# A nanobody against a BrnT family toxin

A tryptophan near the start of the target chain is the landmark of this site, lying between a short strand and a helix with both greasy and acidic side chains. The target is a BrnT family toxin from Alphaproteobacteria, possibly one domain of it, and the binder is a nanobody of 118 residues.

Target sequence: MDFEWDETKRLKNIKKHALDFIDAVVLFSNPHLTGLAKTIDAEERQLATGMIEDVCVNAVFTMRGSTIRIISMRRARDAEKQRYQKIFSS

Starting nanobody: QVQLQESGGGLVQAGGSLRLSCAASGYTFGILLMGWYRQAPGKEREFVAAIKSSGSTYYADSVKGRFTISRDNAKNTVYLQMNSLKPEDTAVYYCAAFVRGSNVRRYWGQGTQVTVSS

A model of the two together, with the target as the first chain:
């Protein structure tokens, strides 16, 4: 599975959140949840919640064919982390 | 364009060790991340370990504490030291590289067989 992103947004995301879009490779390669699909200007956006080592992360993405386009990444909020842990703790 | 050549696979008894190598050539300046995936017969290819060009490492839970990924910057080579091997580790191991171009494209090696006998 290939990835893409806007490089300017990747650099901003590193400065703002200390999260690099290339780390989505790890998030999507491990157990993760996908959330509600939204369509903005014919582009469906999805949310992935997963782990990058010991950090629970949310990634906003869309699909371009089989390519994952990463839009943003941030640390998960407590409620999102608890939902992830409840599903994958058993 | 990046080419990946794996080596180091083979047959080993449970509890043993193997060291895999993956040498990258071609447009290696664009490599953002290299790693290892594995595929057992009838299963999906699964993540094993990865290392960023910065040196940061990531591991699947199933291999943490047993496998160590490392890199030799001068040789553009990554290594997977596999210790305390179990029959469940039997798979074809694939090197992968994620390379910047117009997109971030994933490249695969040809794979190397690792067989762990009980």
């Amino acid at each position: 599975m290939d990835f893409e992103w806007d490089e300017t947004k990747r650099l901003k995301n590193i400065k703002k959140h200390a999260l690099d879009f290339i780390d989505a490779v790890v998030l999507f390669s491990n157990p993760h949840l996908t959330g509600l699909a939204k369509t903005i200007d014919a582009e469906e956006r999805q949310l992935a919640t997963g782990m990058i080592e010991d950090v629970c992360v949310n990634a906003v993405f869309t699909m371009r064919g089989s390519t994952i386009r990463i839009i943003s990444m941030r640390r998960a909020r407590d409620a999102e982390k608890q939902r992830y842990q409840k599903i994958f703790s058993s | 364009q990046v080419q990946l050549q794996e080596s180091g696979g083979g047959l080993v008894q449970a509890g043993g060790s193997l060291r895999l190598s993956c040498a990258a050539s071609g447009y290696t300046f664009g490599i953002l991340l290299m790693g290892w995936y594995r595929q057992a017969p009838g299963k999906e290819r699964e993540f094993v370990a990865a290392i960023k060009s910065s040196g940061s490492t990531y591991y699947a839970d199933s291999v943490k504490g047993r496998f160590t990924i490392s890199r030799d910057n001068a040789k553009n080579t990554v290594y997977l030291q596999m210790n305390s091997l179990k029959p469940e580790d039997t798979a074809v191991y694939y090197c992968a590289a994620f390379v910047r171009g117009s997109n971030v494209r994933r490249y695969w090696g040809q794979g190397t067989q690792v067989t762990v006998s009980s």

All structures and shifts in binding described here were computed from modelled interfaces, not measured. Residues are numbered sequentially along each chain, without an antibody numbering scheme. Each candidate was built on, and compared with, the best design so far.

## CDR1 and CDR2 at the target helix

The first candidate combined L33F and T57L. Binder L33 rested against target I22, while T57 only grazed target E53. Predicted affinity decreased sharply, and the complex could not be modelled with confidence. A phenyl ring may have crowded I22, though either change could have been responsible.

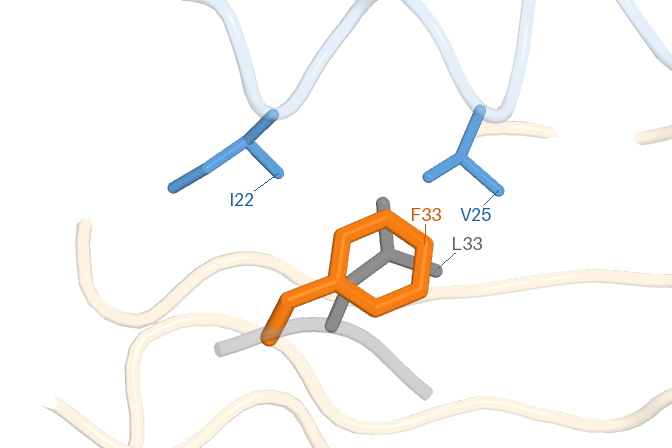
L33F near target I22 and V25, with the old side chain gray, the new one orange and target residues blue. Here and below, any dashes link polar atoms that lie close in one sampled model; only those that persist from model to model count as bonds in the text.

Next came Y58I with F98S. Binder Y58 hydrogen-bonded to target D23 and lay against V26, I52 and E53, while F98, in CDR3, covered target F3 and V25. This candidate was predicted to bind far worse and had no reliable placement. Removing both rings probably cost too much nonpolar contact.

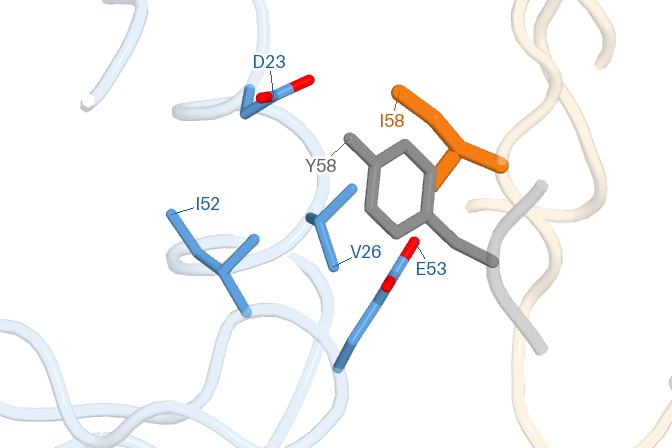
Y58I beside target D23, V26, I52 and E53.

Y58R put a charge on that same V26 and I52 patch, accompanied by R100Y and R106L. Binder R100 formed a salt bridge with target E7 but also sat near the positive R10. R106 touched target M1 and made a backbone hydrogen bond to D2. The trio came out far behind in the prediction, its position uncertain. Arginine may have suited the greasy patch poorly despite the acids around it.

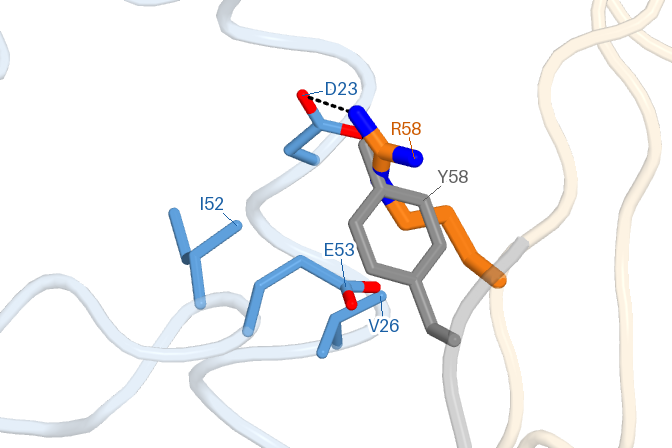
Y58R among target D23, V26, I52 and E53.

L33A, K52F and R106Q altered the binder's contacts with target I22, with D20 and D23, and with M1 and D2, respectively. The predicted effect was strongly negative, and no dependable complex emerged. Phenylalanine cannot replace lysine's salt bridges to the aspartates, a plausible but unisolated cause.

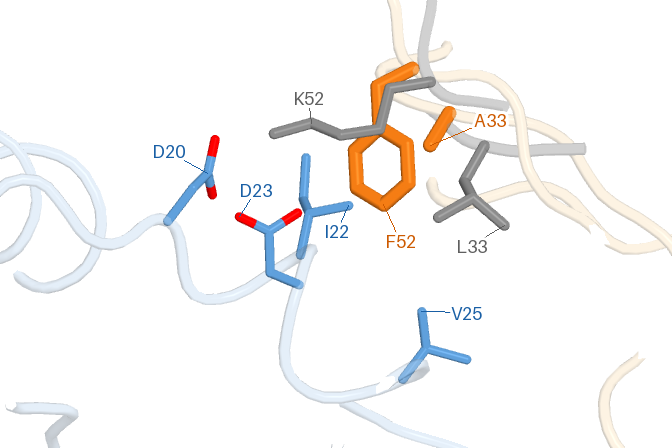
K52F and L33A with target D20, I22, D23 and V25.

## The target's first strand and the patch around I52

V104L and R106Y both lay along the target's first strand. Binder V104 paired backbone to backbone with target F3 and nestled against F3 and W5, while R106 met M1 and D2. By the score, the candidate was far inferior. With no trustworthy geometry, crowding along the strand remained only a guess.

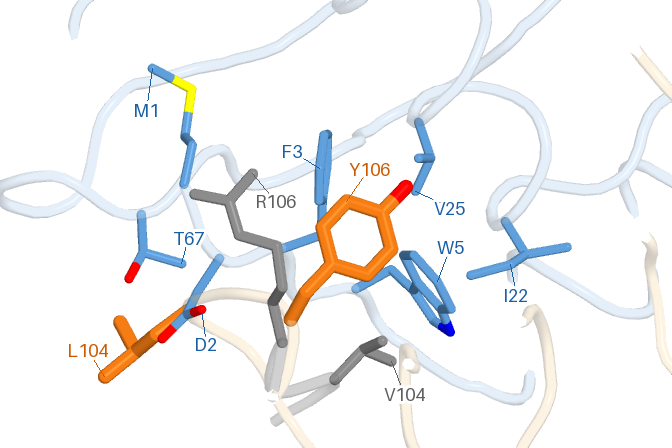
V104L and R106Y, laid onto the earlier design's pose, near target M1, D2, F3 and W5.

Y58F removed the hydroxyl from the binder tyrosine that bonded to target D23, and Y59H replaced a residue whose backbone bonded to target E53. Predicted affinity increased, and both changes were carried forward. F58 still lay against V26, I52 and E53, and H59 kept the backbone bond. Binder Y37 settled closer to target S29 and R105 reached target D2, while F98 lost target F3. The ring apparently mattered more than its hydroxyl, although the credit could not be divided between the changes.

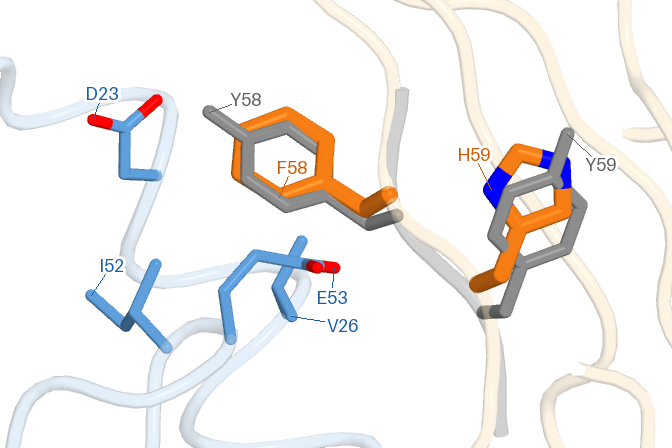
Y58F and Y59H beside target D23, V26, I52 and E53.

V104L, at target F3 and W5, was then paired with R105N, replacing the arginine that leaned on target D2. The pair was predicted to bind much worse. L104 kept the strand pairing and reached target I22, but N105 found no lasting partner. Binder R106 traded its bond to D2 for one to the backbone of M1, L32 left target W5, and Y37 loosened against target S29. Losing a positive side chain beside D2 may have unsettled the loop.

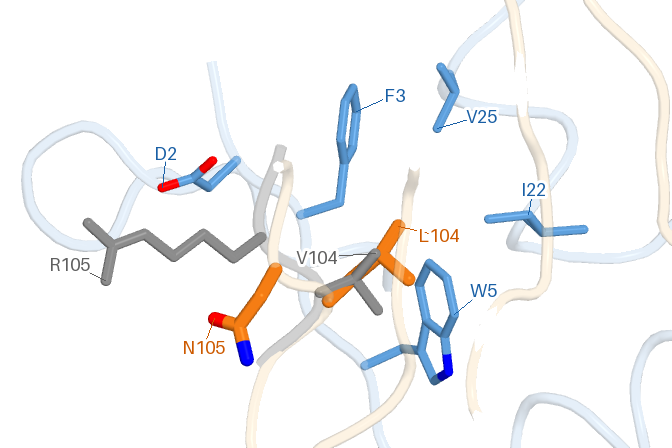
V104L and R105N near target D2, F3, W5 and I22.

F58W enlarged the ring over target V26, I52 and E53. It came with N103L, at an asparagine that by then only skimmed target F3, E4 and T67. Predicted affinity decreased steeply. W58 added contact with target D23 and L103 with E4, but binder L32 lost W5 and R105 lost D2. The larger ring may have shifted the binder.

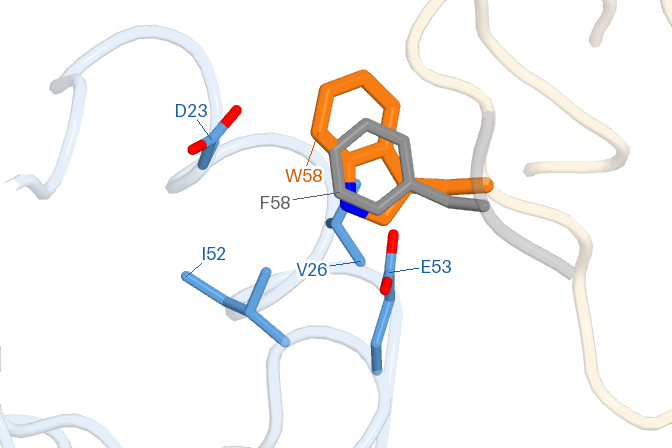
F58W against target D23, V26, I52 and E53.

N103Y replaced the same lightly engaged asparagine, and R106A removed the side chain lying on target M1. The candidate came out ahead in the prediction and became the best design so far. Y103 merely brushed target F3 and E4, while A106 kept the backbone bond to D2. The contacts did not explain the gain, but suggested that touching M1 was dispensable.

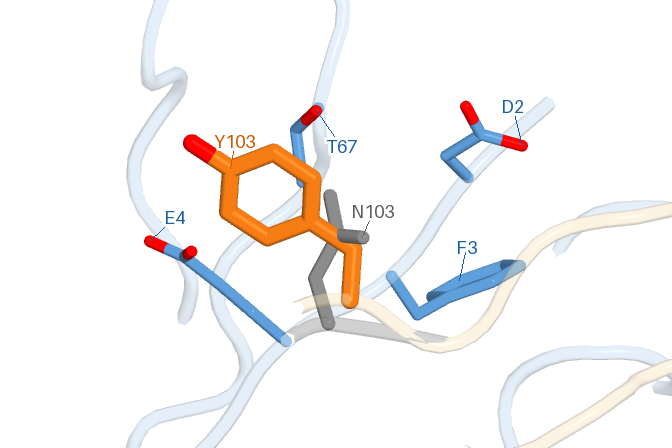
N103Y near target D2, F3, E4 and T67.

## Around target W5 and R10

L32V shortened a binder residue touching target W5 and I22, while V104L lengthened its counterpart at F3 and W5. Predicted affinity was essentially unchanged, and neither change was kept. V32 retained only I22, and L104 preserved the valine's contacts. Binder L33 lost I22 as F58 gained target D23. Leucine could therefore be accommodated at 104, perhaps helped by the smaller V32.

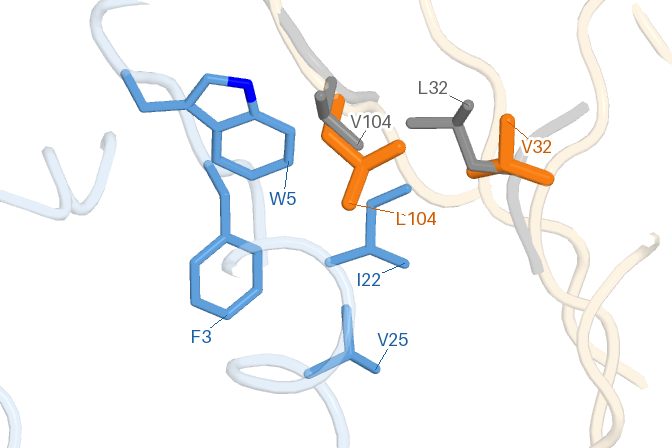
V104L and L32V around target F3, W5, I22 and V25.

L32F put a ring where the leucine met target W5 and I22, and T57I altered the threonine at the fringe of target E53. The predicted effect was heavily negative, with no convincing docked arrangement. Space near W5 may have been limited, but both nonpolar replacements of T57 had now appeared in losing candidates too.

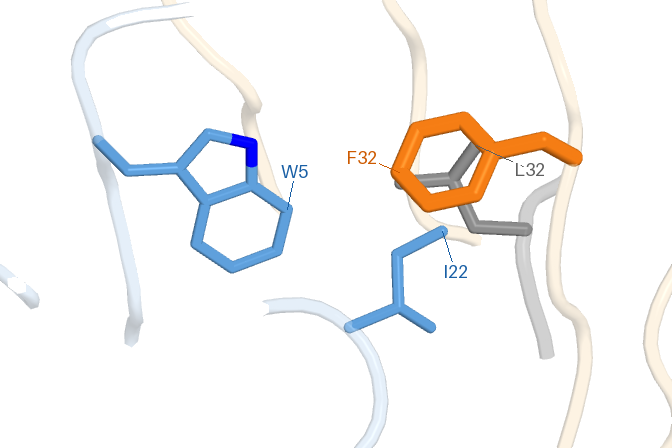
L32F beside target W5 and I22.

R100F removed the binder charge near target R10, and V104Y replaced the valine against F3 and W5. Predicted binding was far worse and the placement unreliable. Any relief of charge repulsion may have been outweighed by forcing tyrosine into a valine's space.

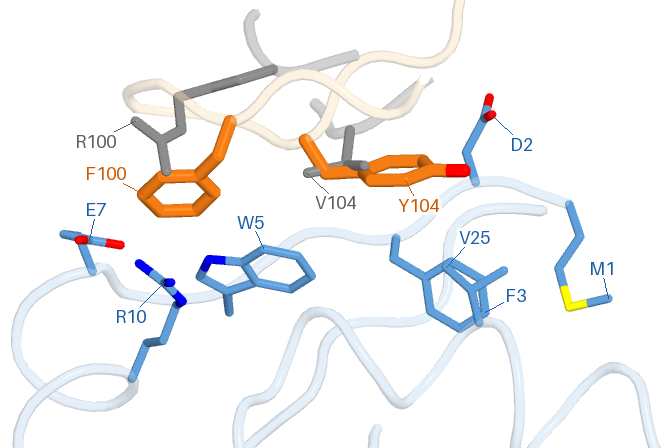
V104Y and R100F with target F3, W5, E7 and R10.

F58W, over the target's V26 and I52 patch, returned with R100E, which reversed the charge near target R10. This candidate was greatly inferior by the score. W58 again reached target D23, but E100 formed no persistent contact, so no salt bridge with R10 offset the possible cost of the bulkier ring.

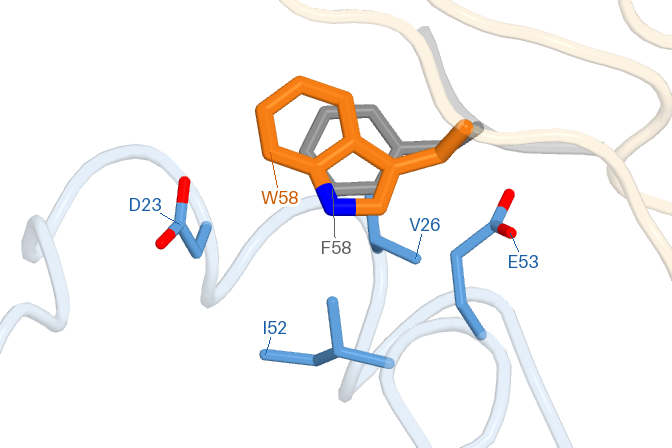
F58W surrounded by target D23, V26, I52 and E53.

R100E, near target R10, was also combined with A106H, at the alanine whose backbone bonded to target D2. Predicted affinity decreased greatly. H106 kept that bond and added hydrogen bonds to D2 and the backbone of M1, yet E100 stayed unengaged and binder F47 lost target N30. Glutamate at 100, shared with the previous candidate, was a suspect, possibly because this target surface is already acidic.

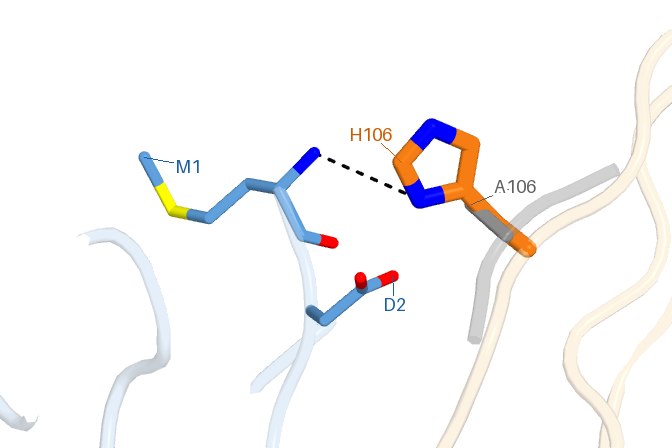
A106H next to target M1 and D2.

## The nonpolar contacts and the loop edges

F58T, F98I and V104Y changed the residues covering target V26 and I52, target V25, and target F3 and W5, respectively. The candidate fell far behind in the prediction and could not be placed confidently. Reshaping so much nonpolar surface at once probably spoiled the fit.

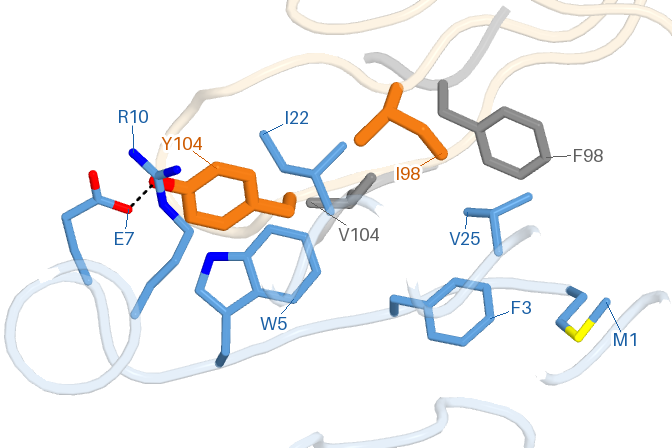
V104Y and F98I near target F3, W5, I22 and V25.

L32Y enlarged the leucine at target W5 and I22, while F58M replaced the ring at V26, I52 and E53 with a flexible chain. The predicted effect was sharply negative, with no settled binding mode. Crowding at 32 would fit the earlier phenylalanine result, though the lost ring at 58 could also have contributed.

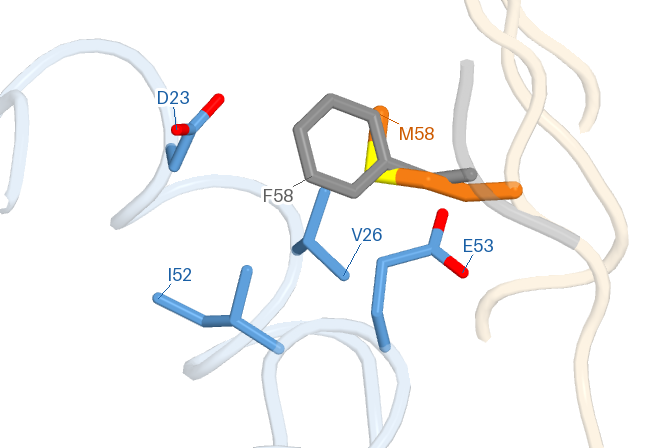
F58M with target D23, V26, I52 and E53.

F29S and S102D changed binder residues with no stable target partner, and Y103G removed a ring that only brushed target F3 and E4. The candidate was predicted to bind better and was kept. Binder S29 and D102 remained unengaged, G103 stayed marginal, and L32 lost target W5. These contacts offered no explanation, although a change in loop shape was possible.

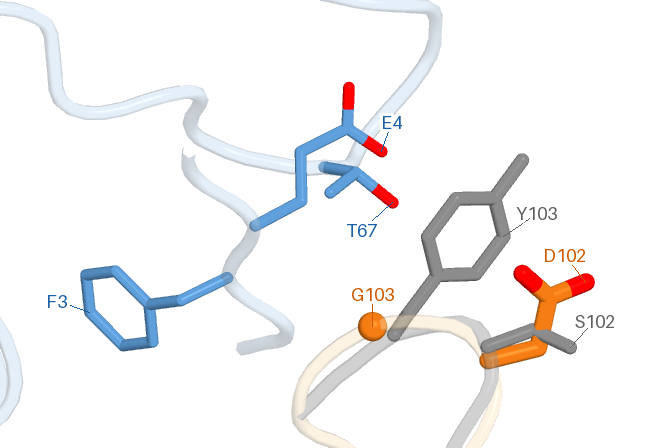
Y103G and S102D near target F3, E4 and T67.

## What the target asks of a binder

That candidate was the best overall, with a confidently modelled interface and far better predicted binding than the start. It carried F29S, Y58F, Y59H, S102D, N103G and R106A.

Final nanobody: QVQLQESGGGLVQAGGSLRLSCAASGYTSGILLMGWYRQAPGKEREFVAAIKSSGSTFHADSVKGRFTISRDNAKNTVYLQMNSLKPEDTAVYYCAAFVRGDGVRAYWGQGTQVTVSS

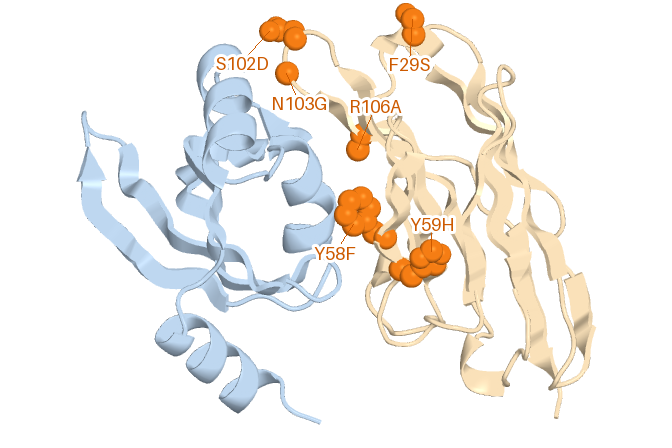
The final complex, with the target pale blue, the binder pale orange and side chains that differ from the start as orange spheres.

The predictions favor a nonpolar core: aliphatic binder residues at 32 and 33 against target I22, F98 against V25, phenylalanine at 58 over V26 and I52, and valine or possibly leucine at 104 against F3 and W5. The backbones of 104, 106 and 59 bond to target F3, D2 and E53, respectively, and alanine suffices at 106. Positive binder residues face the acids, with K52 at D20 and D23, K64 at E53 and D54, and R105 at D2. Framework Y37 and F47, never varied, cover the area around target S29.

The predictions argue against aromatics at binder 32, 33 and 104, tryptophan or nonaromatic residues at 58, and replacing T57, K52, F98, R100 or R105. Since changes always came in groups, these are cautions drawn from combinations. Throughout, extra contacts alone did not ensure better predicted binding.